Nanobody design against hydroxyacylglutathione hydrolase GloC

The target is hydroxyacylglutathione hydrolase GloC from Pseudomonadota: MYGFPNVRSFIPDRWLAQGDTVRFGNVELQVLHCPGHTPGHVVFFSDAARLAFVGDVLFKGSVGRTDFPRGDFDALMDSIRLKLWPLGDDVTFISGHGPSSTFGEERKYTPFLSGRFG

The starting nanobody, numbered sequentially along its chain, is: QVQLVESGGGLVQAGGSLRLSCAASRRTDGIIYMAWFRQAPGKEREFVAKINWANGITTYGDSVKGRFTISRDNAEYLVYLQMDSLKPEDTAVYYCAALIAVYRGSRIDLDKYWGQGTQVTVSS

The predicted pose of the binder on its target:
Amino acid sequence: MYGFPNVRSFIPDRWLAQGDTVRFGNVELQVLHCPGHTPGHVVFFSDAARLAFVGDVLFKGSVGRTDFPRGDFDALMDSIRLKLWPLGDDVTFISGHGPSSTFGEERKYTPFLSGRFG
Amino acid sequence: QVQLVESGGGLVQAGGSLRLSCAASRRTDGIIYMAWFRQAPGKEREFVAKINWANGITTYGDSVKGRFTISRDNAEYLVYLQMDSLKPEDTAVYYCAALIAVYRGSRIDLDKYWGQGTQVTVSS
């Protein structure tokens, strides 16, 4: 049985690029290319709902792992700092696992996300 | 857990060179960065250089670009700082640092570790 979680198994990440828009019913999501966990990782953002689906890019109190083949910690940090933080501190994000948080909470209070070396 | 041990500090005349070394006390999985910081008397600790452990890409503080080179030996868990064209302003305690990950499922717990420091003194 298929649902939203299975959409990614039928649409390769390389078909979605920074700036694309996808629609699910009456919901419109912006696509942000956020490599680091994998080279092709994307984030879906609803500006209307102020809500982001970040997969394994960002978690409450942590970030996605980068030790798999083609993982890249610097790329992941750049994705967060250059693509996610600019969306606004009020944006709620939903990770692939675990509790939700906001970009503002993580930017301000997760030490390694606030600076170059942490 | 992990201890970082710096060596190679000392007294050198302006224009001279020194090479600092830093060793991890044991093999440690999960190193993201190794780095050098320095602290001169009465000043805040200043970033000097870092190296991405996986791919070797380096980043330098503006005050040392072109004069200092960070490098690594992954197999021996060693990081080096080659310091050339030294100036009296480079006088400081130099600290080795590591950013280390423990991977838990899809996420990372990140910790910072610091060495005890090694004194570099550059006389004019």

All structures and outcomes here are a model's predictions, plausible but not confirmed by measurement.

Candidate 1. Arginine in place of Asn52, in the nanobody's CDR2, ranks worse than the starting design, which remains the template for further mutations. The asparagine hydrogen bonds to the target's Asp74. Arginine could in principle pair with that acid, but the model finds no reliable binding arrangement, perhaps because the side chain is too long for the site.

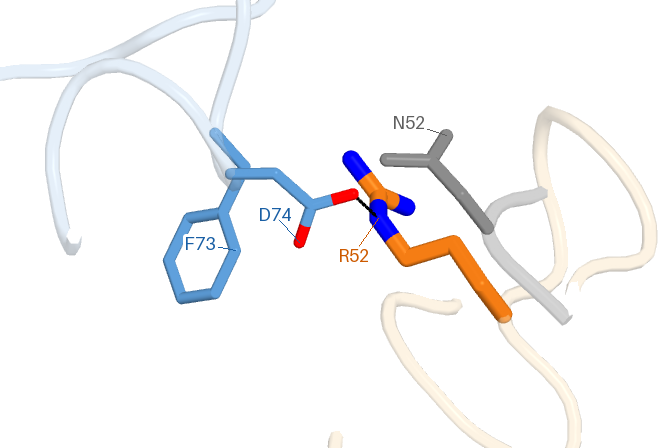
Arginine in place of Asn52 near Phe73 and Asp74, with the old side chain gray, the new one orange and target residues blue. Here and below, any dashes link polar atoms that lie close in one sampled model; the discussion ignores those that don't recur across predictions.

Candidate 2. With aspartate in place of Tyr33 in CDR1 and arginine in place of Asp109 in CDR3, the predicted effect is negative. Tyr33 lies against the target's Phe73, Asp74 and Phe117 and hydrogen bonds to Asp74, whereas Asp109 only grazes the target's Ser62. The candidate's placement is uncertain. Trading the ring for an acid near Asp74 is the likelier cause, though the mutations are not separated.

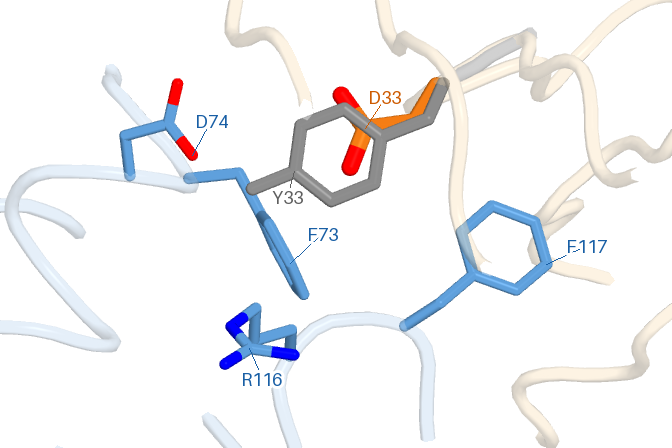
Aspartate in place of Tyr33, overlaid on the earlier pose, with target Phe73, Asp74, Arg116 and Phe117.

Candidate 3. Histidine in place of Ser106 and tyrosine in place of Leu110, both in CDR3, make binding less likely, by the model. Ser106 touches the target's Phe59 and forms a backbone hydrogen bond with its Arg65, while Leu110 rests against target Phe73 and Phe112. No dependable pose emerges, and either larger side chain could be crowding its site.

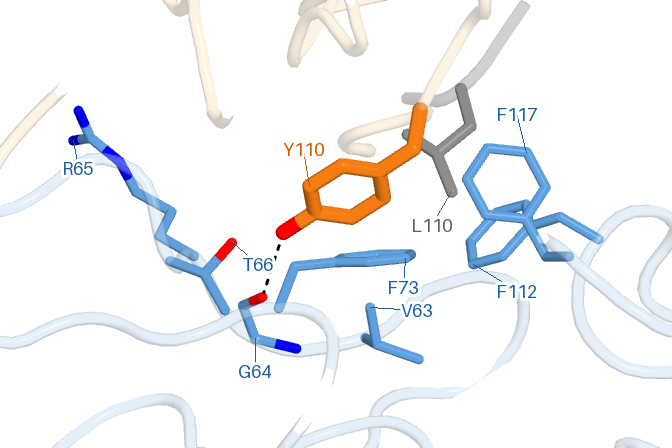
Tyrosine in place of Leu110, with target residues including Phe73, Phe112 and Phe117.

Candidate 4. Glutamate in place of Ser106 ranks about level with the template and is not kept. It retains the backbone bond to the target's Arg65 and gives up Phe59 to reach His97 and hydrogen bond with His37. It also presses against the target's Asp56, so repulsion between the acids may cancel the gains.

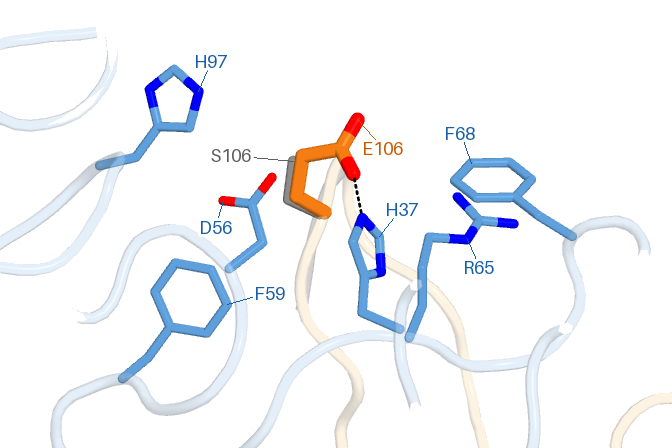
Glutamate in place of Ser106, with target residues including His37, Asp56, Phe59 and His97.

Candidate 5. Tyrosine in place of Ser106 ranks better and becomes the template. Its ring keeps contact with the target's Phe59 and extends to His97. The backbone bond to target Arg65 is lost, as is a hydrogen bond from the nanobody's Arg107 to the backbone of target Lys60. Broader packing against aromatic neighbors appears to outweigh those losses.

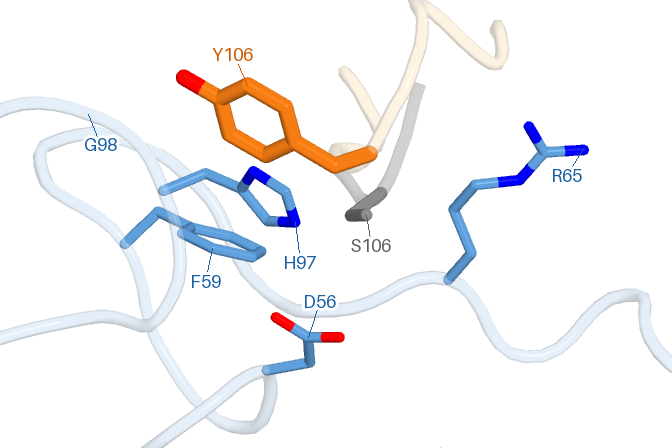
Tyrosine in place of Ser106, with target residues including Phe59, Arg65 and His97.

Candidate 6. Proline in place of Gly105 and serine in place of Arg107, both in CDR3, leave the ranking essentially unchanged, and the template stands. Proline lacks an amide hydrogen, and the glycine's backbone bond to the target's Arg65 disappears, but the nanobody's Arg104 and Tyr106 form backbone bonds to it instead. Ser107 still touches target Phe59 while losing the arginine's contact with Ser62 and bond to the Gly61 backbone. The exchanges seem to balance.

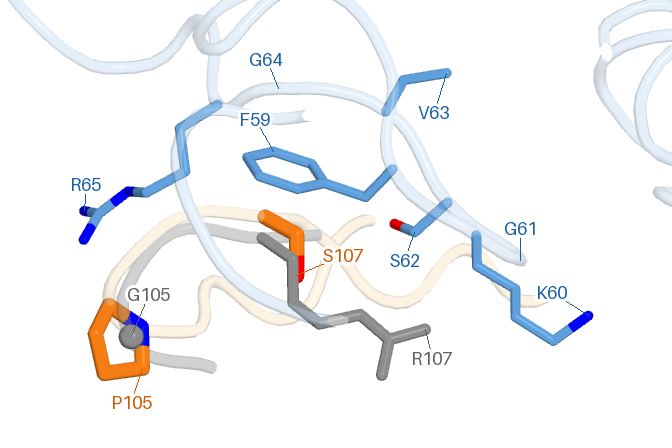
Serine in place of Arg107 and proline in place of Gly105, with target residues Phe59 through Arg65.

Candidate 7. Isoleucine in place of both Leu99 and Tyr103, in CDR3, ranks far worse, and the model cannot settle on a complex. In the template, Leu99 nestles among the target's Phe73, Phe112 and Phe117, and Tyr103 lies against its Arg65 and Asp67. Isoleucine branches near the backbone and offers no flat, polar ring, so it could fit poorly at either site.

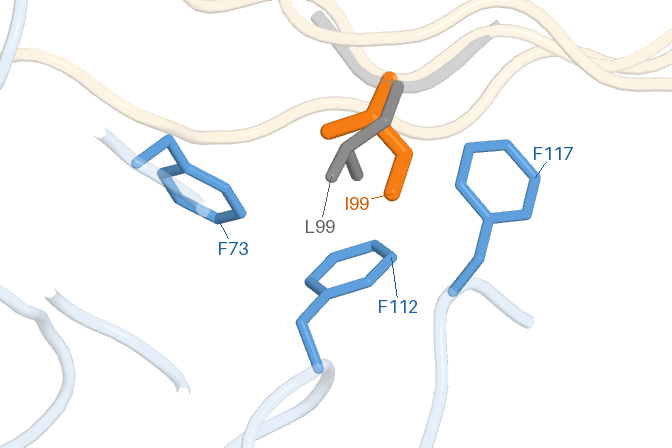
Isoleucine in place of Leu99, overlaid on the earlier pose, with target Phe73, Phe112 and Phe117.

Candidate 8. Threonine in place of Asp109 is expected to hurt. The aspartate only brushes the target's Ser62, and threonine makes no lasting contact. The losses fall on its neighbors: Arg107 leaves target Phe59, and Ile108 loses its backbone bond with target Val63 and its packing against Arg65. Position 109 may therefore influence the shape of this loop.

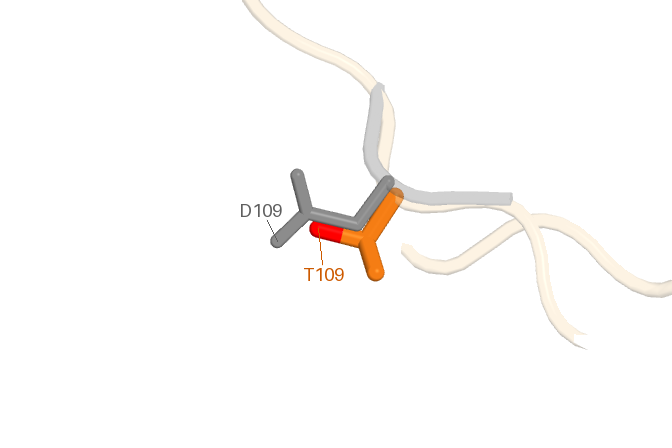
Threonine in place of Asp109, with no target residue close enough to draw.

Candidate 9. For threonine in place of Asn55, in CDR2, the predicted effect is neutral, and the mutation is dropped. Neither small polar side chain engages the target consistently, so there is probably little to gain or lose.

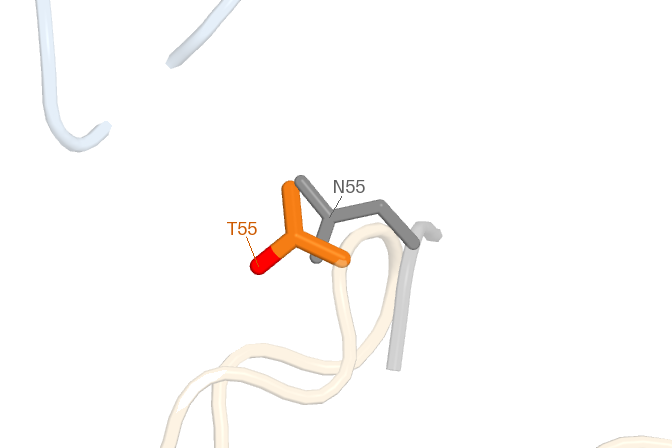
Threonine in place of Asn55, with no target residue near enough to show.

Candidate 10. With asparagine in place of Tyr33 and glutamate in place of Asp109, the nanobody is much less likely to bind, by the model. Its position on the target becomes uncertain. Asparagine can hydrogen bond, but probably cannot reproduce the tyrosine's reach to target Asp74 or its coverage of Phe73 and Phe117. Glutamate may share the blame.

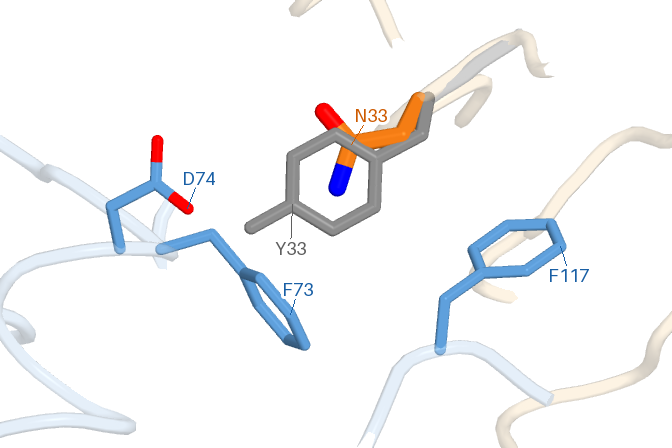
Asparagine in place of Tyr33, overlaid on the earlier pose, with target Phe73, Asp74 and Phe117.

Candidate 11. Phenylalanine in place of Tyr103 has a strongly negative predicted effect, leaving no trustworthy pose. Only a hydroxyl is removed. It may suit the charged surroundings of the target's Arg65 and Asp67, but the tyrosine's modelled contacts there are packing alone and do not explain so large a drop.

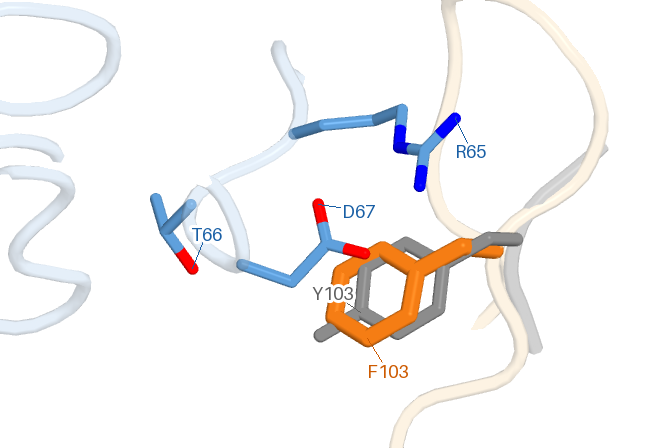
Phenylalanine in place of Tyr103, with target Arg65, Thr66 and Asp67.

Candidate 12. Arginine in place of Tyr106 ranks worse. It forms a salt bridge with the target's Asp56, hydrogen bonds to His97 and restores the backbone bond with Arg65, but loses the tyrosine's contact with Phe59. A ring against Phe59 and His97 seems worth more than these polar gains, possibly because charged groups are costly to remove from water.

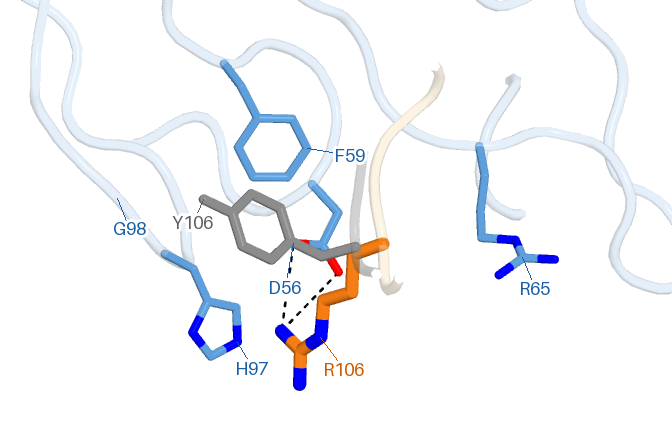
Arginine in place of Tyr106, with target residues including Asp56, Phe59 and His97.

Candidate 13. Glutamine in place of Ile108 and glutamate in place of Lys112, both in CDR3, are together expected to help, and both enter the template. Glutamine preserves the isoleucine's contacts and adds hydrogen bonds to the target's Thr66 and Gly64 backbone. The nanobody's Glu112 leaves the target's Phe112, stays against Phe117 and forms a salt bridge with Arg116, which lysine's positive charge would not allow. In the framework, Phe37 gains contact with target Arg116, and Phe47 with Phe117 and Gly118. This comparison cannot divide the credit between the mutations.

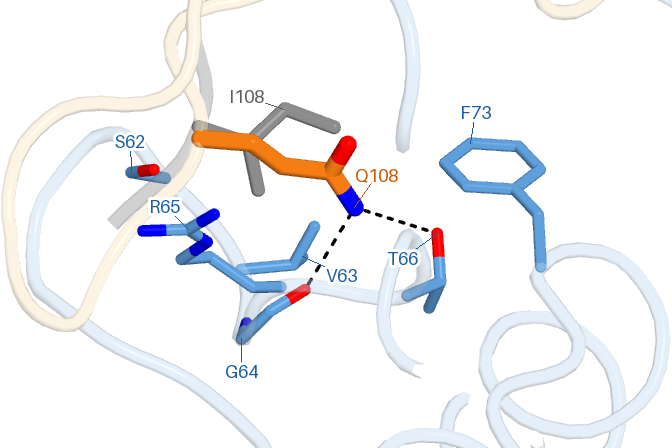
Glutamine in place of Ile108, with target residues including Val63, Gly64, Thr66 and Phe73.

Candidate 14. Serine in place of Arg107 with threonine in place of Asp109 makes binding more likely, by the model, and this becomes the template. Serine keeps the arginine's contact with the target's Phe59 and its hydrogen bond to Ser62. Threonine now packs against target Ser62 and Phe112, although the nanobody's Gln108 slips away from Phe73. Neither mutation helped in its earlier setting, which suggests that their value depends on each other or on the updated template.

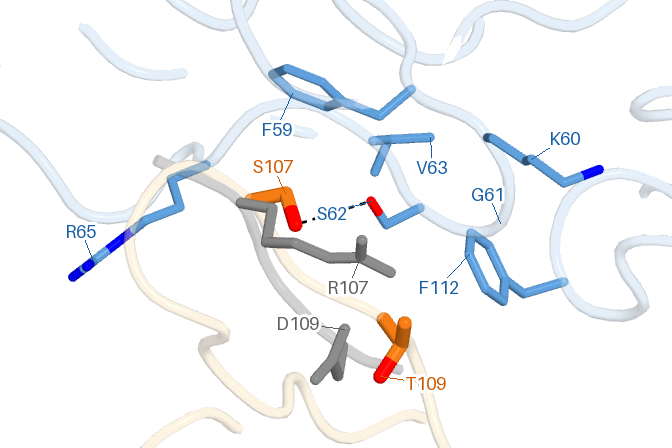
Serine in place of Arg107 and threonine in place of Asp109, with target residues including Phe59, Ser62 and Phe112.

Candidate 15. The predicted effect of isoleucine in place of Leu99, this time alone, is negative. Leucine touches the target's Phe73 and Phe117, but isoleucine reaches only Phe117. The nanobody's Tyr33 also loses Phe117, and its framework Trp114 loses target Arg116. The isomers are similarly hydrophobic, so shape is the likely explanation.

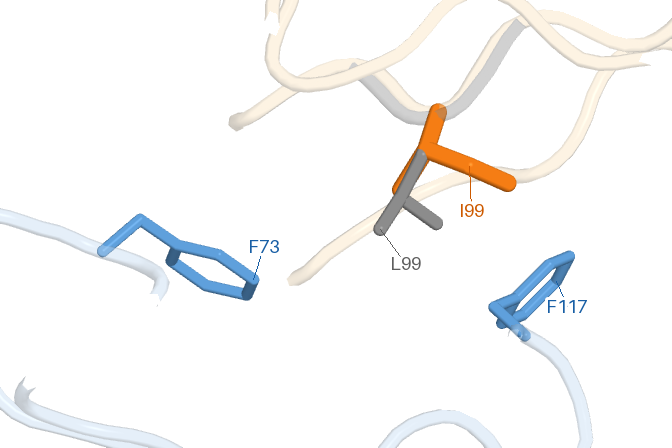
Isoleucine in place of Leu99, with target Phe73 and Phe117.

Candidate 16. Phenylalanine in place of Tyr33 and tryptophan in place of Tyr106 rank far worse. Phe33 still packs against the target's Phe73 and Phe117 but, lacking a hydroxyl, loses Asp74. Trp106 keeps target His97 and gains the backbone bond with Arg65, yet leaves Phe59. The nanobody's Thr109 also parts from target Phe112. Either mutation could account for the decline.

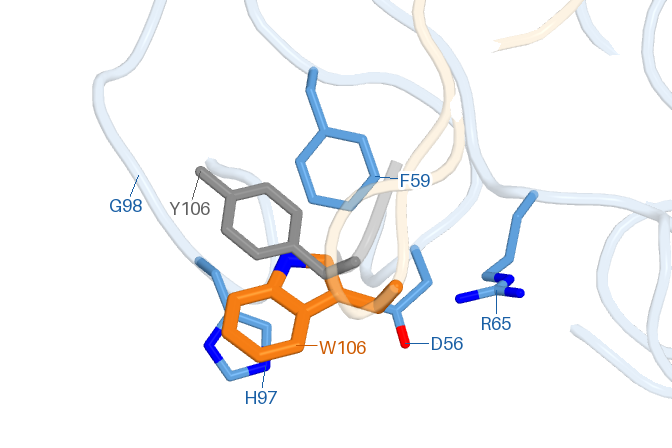
Tryptophan in place of Tyr106, with target residues including Phe59, Arg65 and His97.

Candidate 17. Isoleucine in place of Gln108, a return to the starting residue, is expected to hurt. The backbone bond with the target's Val63 survives and contact with Phe73 returns, but the hydrogen bonds to Thr66 and the Gly64 backbone vanish. This isolates a benefit of glutamine, probably because its amide satisfies polar groups that a hydrocarbon cannot.

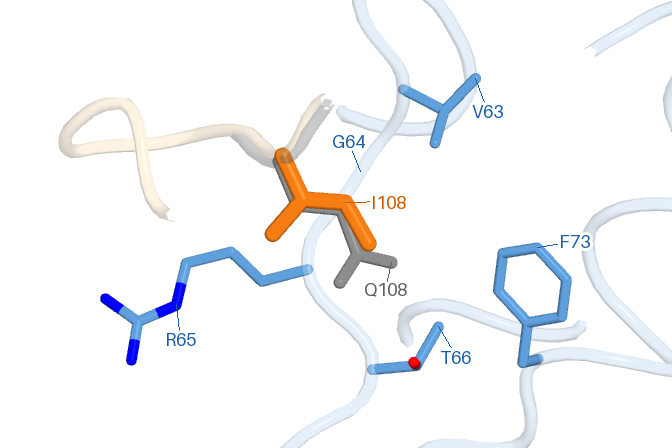
Isoleucine in place of Gln108, with target Val63, Gly64, Arg65, Thr66 and Phe73.

The best design is candidate 14, which carries Tyr106, Ser107, Gln108, Thr109 and Glu112. It ranks far better than the start, and its interface is predicted with confidence: QVQLVESGGGLVQAGGSLRLSCAASRRTDGIIYMAWFRQAPGKEREFVAKINWANGITTYGDSVKGRFTISRDNAEYLVYLQMDSLKPEDTAVYYCAALIAVYRGYSQTLDEYWGQGTQVTVSS

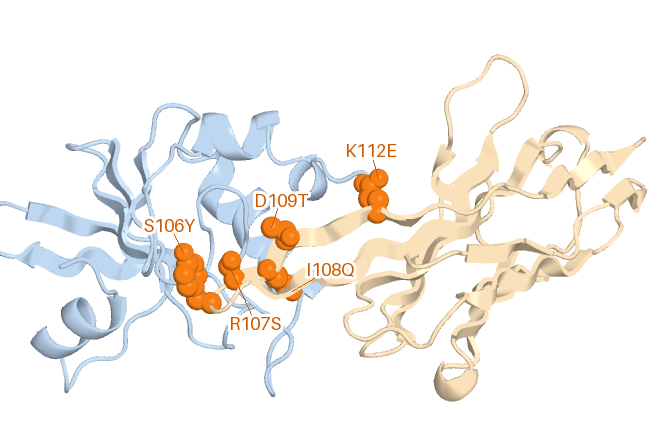
The whole final complex, with the target pale blue, the nanobody pale orange and the side chains that differ from the start as orange spheres.

The predictions favor a binder that covers the target's Phe73, Phe112 and Phe117 with well-fitted hydrophobic side chains. The nanobody's Tyr33, Leu99 and Leu110 do much of this, supported by Ile32, Ala35, Phe37 and Ala97. At the edges of that patch, they favor Tyr33 and Asn52 as hydrogen bond partners for target Asp74. Glu112 suits target Arg116, though it is never tested alone.

Along the target's loop from Phe59 to Asp67, the model prefers CDR3 to supply Tyr103 against Arg65 and Asp67, Tyr106 against Phe59 and His97, and Gln108 bonded to Val63, Gly64 and Thr66. The small polar Ser107 and Thr109 are favored as a pair beside target Ser62.

On the nanobody, the predictions argue against arginine at 52 or 106, isoleucine at 99 or 108, and above all removing the hydroxyl of Tyr103. Every candidate that replaces Tyr33 also ranks worse, though each carries a second mutation. Even conservative swaps can be costly here, and an added salt bridge may not make up for lost aromatic packing.